# Mutations in a nanobody against restriction endonuclease subunit S

The starting design is a nanobody modelled against a helix and neighbouring loops of restriction endonuclease subunit S from Enterobacterales. Nothing is measured here: all structures and effects on binding are computed.

Target: MTRSYKDIAHFTAGSHISRIQQSADGPAFRFYATEQFLVDDWQSAFVSAEKEQWVKTHQDVVLAQKGDVVISLIHGKAVRVSADNAGRILGNNYVKVDVNDSQINAAWFLWHFNESPEGRRQRIQTTQGSTVVQRIAVNELKNFTVTLPPLAQQKAMGGLYLAAREKRFYQQRIAALSEQQILRLLSGMI

Starting design: QVQLQESGGGLVQAGGSLRLSCTTSGFTFILGFLSWFRQAPGEEREFVGRIDPLNGITRYADSVKGRFTISRDNAKNTFYLQMNSLKTEDTAVYYCAAIFPPRDEDYWGQGTQVTVSS

Modelled complex:
Amino acid sequence: MTRSYKDIAHFTAGSHISRIQQSADGPAFRFYATEQFLVDDWQSAFVSAEKEQWVKTHQDVVLAQKGDVVISLIHGKAVRVSADNAGRILGNNYVKVDVNDSQINAAWFLWHFNESPEGRRQRIQTTQGSTVVQRIAVNELKNFTVTLPPLAQQKAMGGLYLAAREKRFYQQRIAALSEQQILRLLSGMI
Amino acid sequence: QVQLQESGGGLVQAGGSLRLSCTTSGFTFILGFLSWFRQAPGEEREFVGRIDPLNGITRYADSVKGRFTISRDNAKNTFYLQMNSLKTEDTAVYYCAAIFPPRDEDYWGQGTQVTVSS
């Protein structure tokens, strides 16, 4: 049965950073931006950050918390927030996704949005209509359709997806270590 | 099973230096990201710095940049936090952590107290 994303999850758009009211006596926050997303996407071990920006505010802001599912509207990809990036203000290029665990497994949702043919087709359709900005509109995201298998199958598929990503991540790191060893050997030959 | 153990905490005068150590076991050292956090009484745990032990790339919180240095000894499965020009606001319990992004898992040490007196 085809369901809409808005029927199986709650979507919270991030805060509009330029409109945050600063208060010198408010709690301090840093931001969740592209560097944080790339770390949480396992694309890069780390990129040296430029100076981090922060704000003090009493305003209610949308925070990224450890384990949250967030979608980058610009990258068209969903990740889970790491401990390193927890407590940061989620900007308006990001959406927090709270899945309904009784209907959809979170890891399966990640696979569906990021990799499934059904998810990929809809992401492509959303961006092909733009001549200026290739950003997923939040209202279109909420209307994505999903064909849900039984929850037990979702858990198995989601687990396999995460395992496959884990395998690739560690294989890439082992390959990089092997290259470093060869480069040290070459340096010793001169 | 992943285990982390901090050592090297203590009392130091402002302007002084201290080196913390974190010994890891139960995981291949280069497969995770290695981080230092700190927590002062009544405050949330604060990121201090991180190293990718594979390539040595580091990142630091602005409050410690230029004063603190993270390094590693891959042969000993140990990484270090060298803290220089210490200030009283650096007083905290310091935690090391190993972060495995693929599983959204993190492992923490028990913490070591650092106290900077004026």

Numbering runs sequentially along each chain, not by an antibody scheme. All three binder CDR loops meet the target helix between E166 and Q180. CDR2 also reaches target F46 and D84, and CDR3 reaches W42 and K66. Each variant is made from and compared with the template, the best design so far.

(1) L31F and I57S alter a CDR1 leucine resting on target Y170 and I174 and a CDR2 isoleucine resting on target F46. Together they are predicted to weaken binding. The variant has no reliable modelled placement, and the two effects cannot be separated.

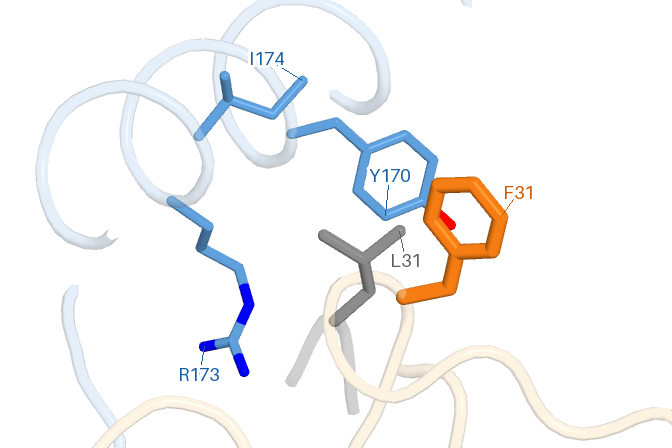
L31F beside target Y170, R173 and I174, with the old side chain gray, the new one orange and target residues blue. Throughout, dashed lines are the polar contacts of just the one model drawn; a bond that most other predictions lack is treated as absent in the text.

(2) F33L replaces a CDR1 ring that contacts target A45 and F169. The mutation is predicted to be tolerated, with no clear gain, and is not kept. Leucine touches target A45 and F46, while binder D52 shifts from A45 to F46, suggesting an even trade.

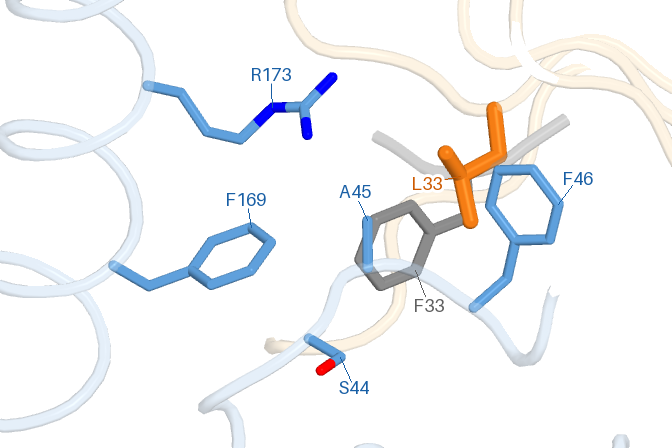
F33L among target A45, F46 and F169.

(3) I30Y and D52E change two partners of target R173: binder I30 makes a backbone hydrogen bond to it and touches target L177, while binder D52 forms a salt bridge with it and touches target A45. The variant is predicted to bind more weakly. Its contacts are uncertain, but either larger side chain might crowd the arginine.

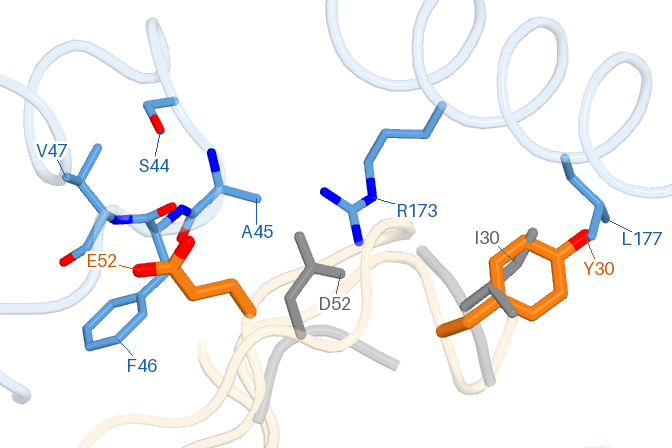
I30Y and D52E laid onto the template's pose, near target A45, R173 and L177.

(4) L54W enlarges a CDR2 leucine that lies against target R173, A176 and L177 and makes a backbone hydrogen bond to Q180. It is predicted to be damaging. No dependable pose emerges; tryptophan may be too bulky for this stretch of helix.

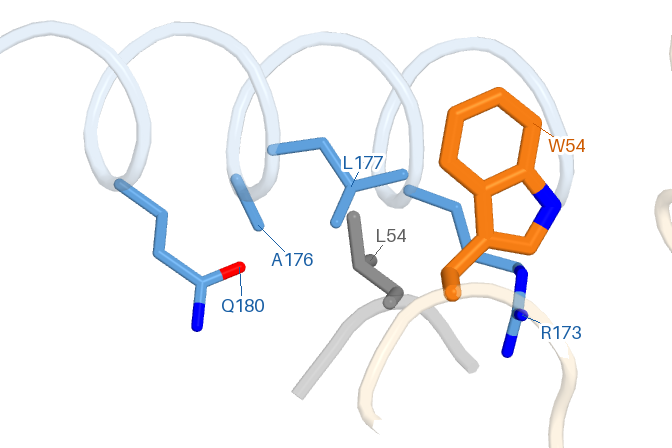
L54W beside target R173, A176, L177 and Q180.

(5) L31N puts an amide in place of the leucine on target Y170 and I174. Weaker binding is predicted. The new contacts are unresolved, but a polar group probably suits this hydrophobic patch poorly.

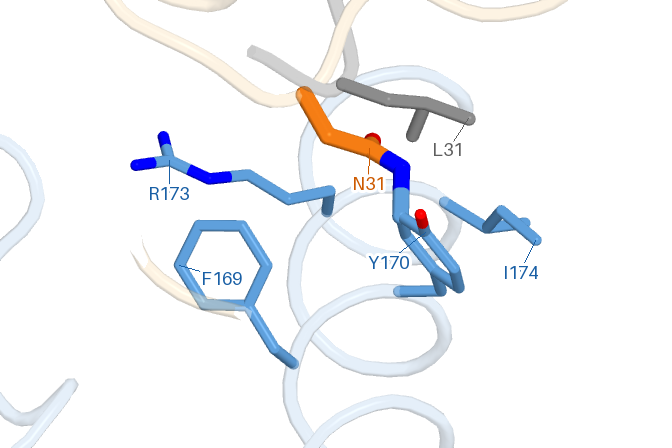
L31N near target F169, Y170, R173 and I174.

(6) L31W offers the same target patch, Y170 and I174, a large aromatic group. This is predicted to weaken binding. The placement is again uncertain; the double ring may fit badly, at least in this template.

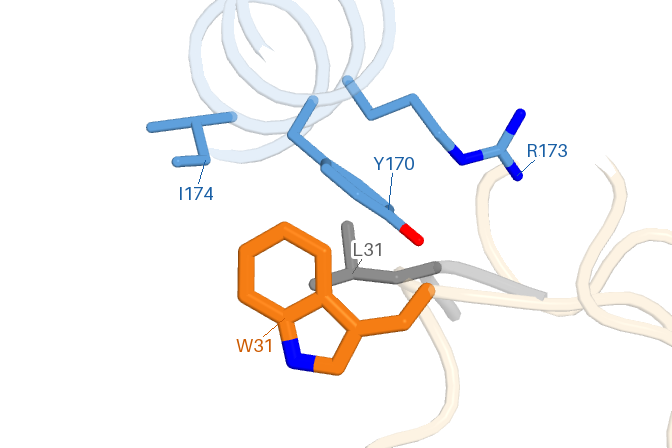
L31W beside target Y170, R173 and I174.

(7) P101V replaces a CDR3 proline seated against target W42 and F169. The variant is predicted to bind more weakly. It cannot be placed reliably, but since valine is also nonpolar, the loss may reflect proline's role in shaping the loop.

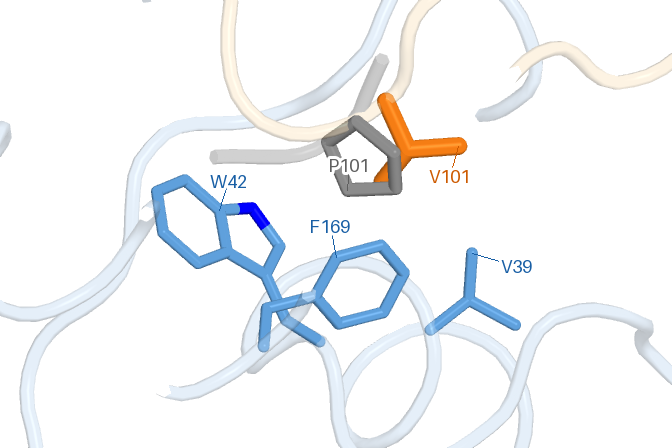
P101V near target V39, W42 and F169.

(8) P101R brings a long, charged side chain to that proline's site on target W42 and F169. It is predicted to be damaging. Its contacts are unknown, though the result again fits a need for proline's compact, restraining ring.

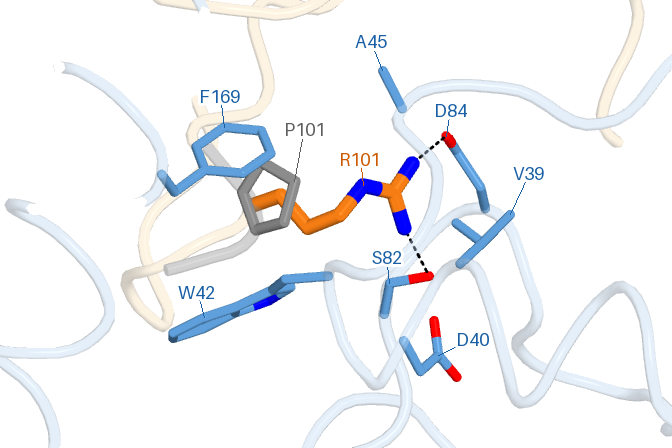
P101R among target D40, W42, D84 and F169.

(9) P53R changes a CDR2 proline that only grazes target R173. The mutation is predicted to weaken binding. With no trustworthy pose, a loosened loop and repulsion between the two arginines both remain possible.

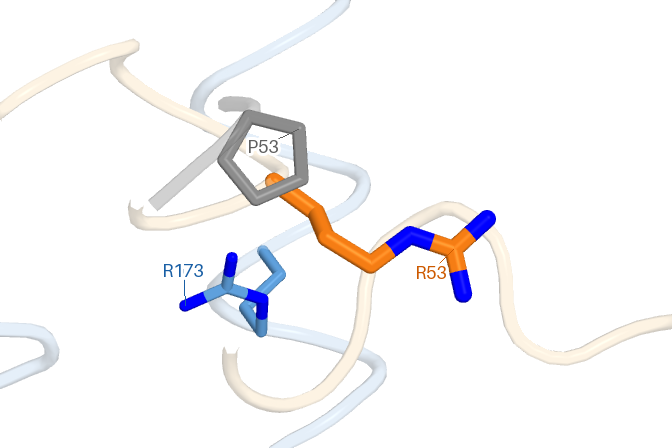
P53R laid onto the template's pose, beside target R173.

(10) R103G removes the CDR3 side chain that lies against target E166 and forms a salt bridge with it. Binding is predicted to weaken. The resulting arrangement is unclear, but glycine cannot supply the charge pair and may make the loop more flexible.

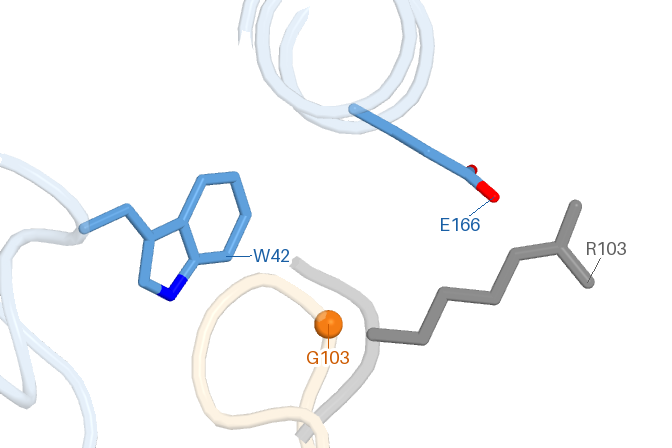
R103G laid onto the template's pose, near target W42 and E166.

(11) D104K reverses a CDR3 charge in marginal contact with target K66 and S82. It is predicted to be damaging. No contacts can be assigned with confidence; repulsion from target K66 is one plausible cause.

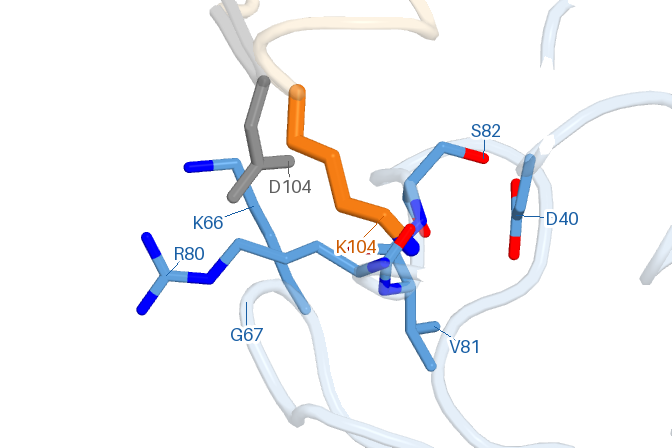
D104K laid onto the template's pose, near target K66, R80 and S82.

(12) T58K lengthens and charges a CDR2 residue that just brushes target F46. The variant is predicted to bind more weakly, leaving the starting design as the template. Its pose is unresolved, and so slight an original contact does not explain the loss.

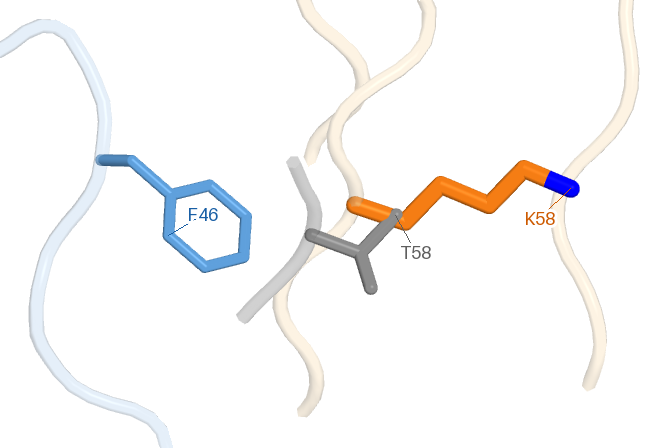
T58K beside target F46.

(13) F33L and D106T replace the ring on target A45 and F169 and a CDR3 aspartate that forms a salt bridge with target K66. The pair is predicted to strengthen binding, and the variant becomes the template. Binder L33 touches target F46, and binder T106 has no lasting contact. Binder D52 moves from target A45 to F46, and binder D104 settles against target S82. Since F33L alone is neutral, the gain probably involves D106T, by itself or jointly with F33L. Giving up the salt bridge may let CDR3 sit more favorably.

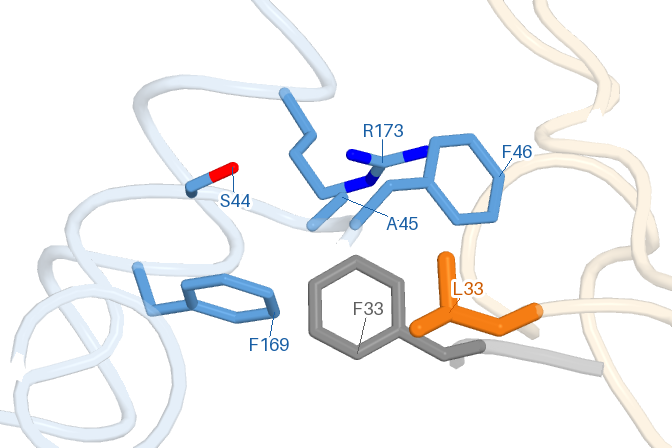
F33L near target A45, F46, F169 and R173.

(14) D52Y replaces the aspartate that now touches target F46 and still pairs with R173. It is predicted to weaken binding greatly. No reliable pose results, probably because tyrosine removes the negative charge and adds bulk. Variant 3 is also compatible with a need for a short acid here, although it carries a second mutation.

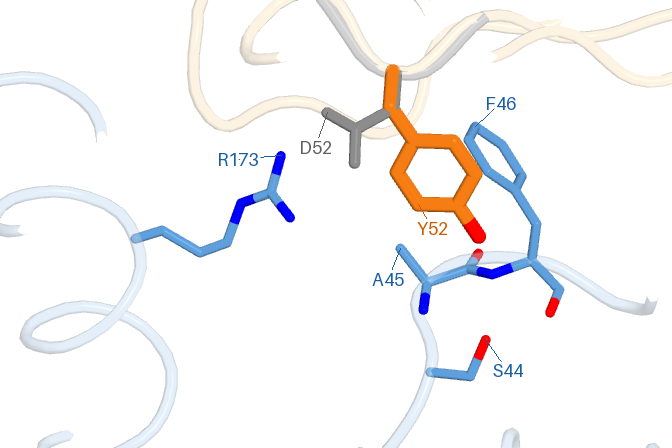
D52Y laid onto the template's pose, near target A45, F46 and R173.

(15) L31F changes a leucine that, in this template, rests only on target Y170. The variant is predicted to bind far more tightly and becomes the template. Phenylalanine spans target Y170, R173 and I174, and binder I30 gains packing against R173. The flat ring probably covers the helix more fully than leucine does. The same mutation appears in variant 1, so its benefit may depend on the changes at binder positions 33 and 106.

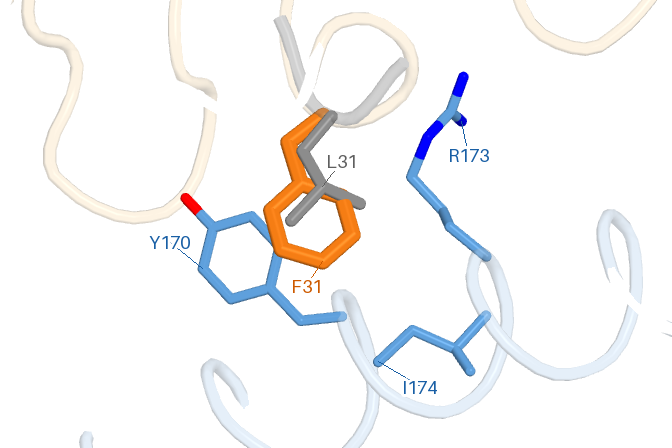
L31F against target Y170, R173 and I174.

(16) I57S puts a small polar residue in place of the isoleucine on target F46. It is predicted to be advantageous and is kept. Serine still touches F46, which gains a contact with binder R59 and loses one with binder L33. The smaller side chain may let CDR2 settle around the target ring. Both mutations of variant 1 thus help in this later background.

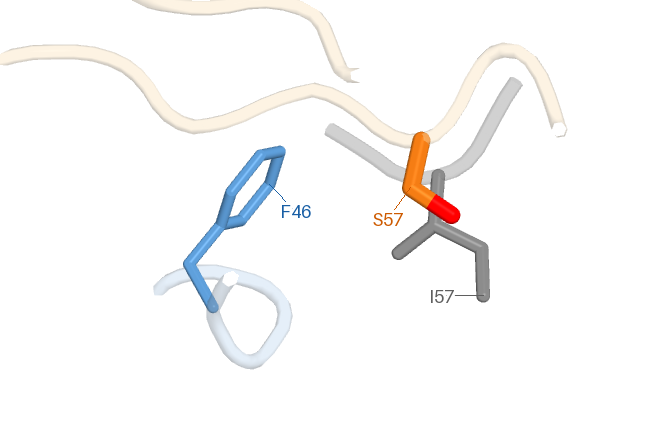
I57S beside target F46.

(17) F31L restores leucine in place of the ring spanning target Y170, R173 and I174. Much weaker binding is predicted, and the template keeps phenylalanine. Leucine reaches only Y170, supporting the inference that broader coverage of the helix underlies the ring's advantage.

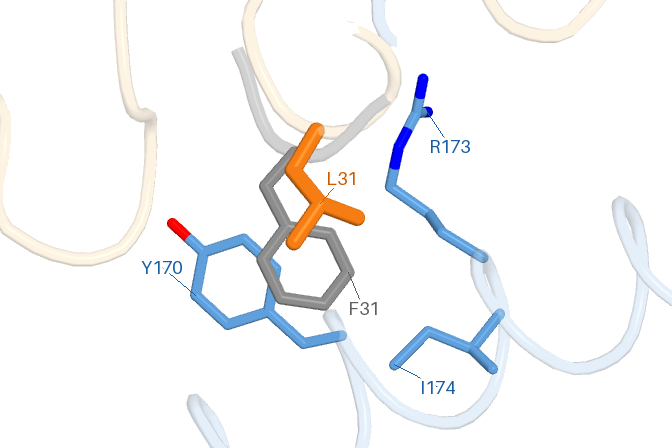
F31L beside target Y170, R173 and I174.

The best design is variant 16, which carries L31F, F33L, I57S and D106T. It has a confidently modelled interface and is predicted to bind far more tightly than the starting design.

Final design: QVQLQESGGGLVQAGGSLRLSCTTSGFTFIFGLLSWFRQAPGEEREFVGRIDPLNGSTRYADSVKGRFTISRDNAKNTFYLQMNSLKTEDTAVYYCAAIFPPRDETYWGQGTQVTVSS

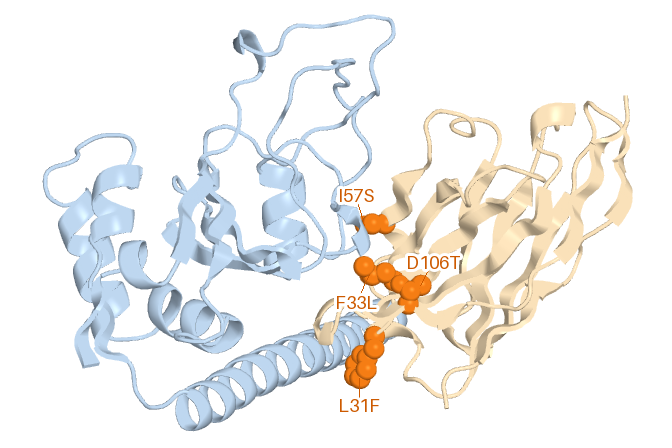
The final complex, with the target pale blue, the binder pale orange and side chains that differ from the start as orange spheres.

The predictions favor a binder that covers the target helix with well-fitted nonpolar side chains. In the final model, binder F31 lies on target Y170, R173 and I174, while binder I30 and L54 lie on target R173 and L177 and add backbone hydrogen bonds. Binder prolines 101 and 102 cover target F169, with the latter also reaching W42, E166 and Y170.

Three salt bridges accompany this packing: binder D52 to target R173, R103 to E166, and R50 to D84. Mutations support the first two, while binder R50 and P102 are not varied. Near target A45 and F46, the smaller binder residues L33 and S57 suffice. Binder D104 hydrogen bonds to the backbone of target A83, and a salt bridge from position 106 appears dispensable.

The predictions disfavor tyrosine at binder position 52 and, in the starting background, tryptophan at 31 or 54, asparagine at 31, glycine at 103, replacement of proline 53 or 101, and lysine at 58 or 104. Such preferences can depend on context, since a pair of mutations predicted to be damaging in one template is advantageous in another.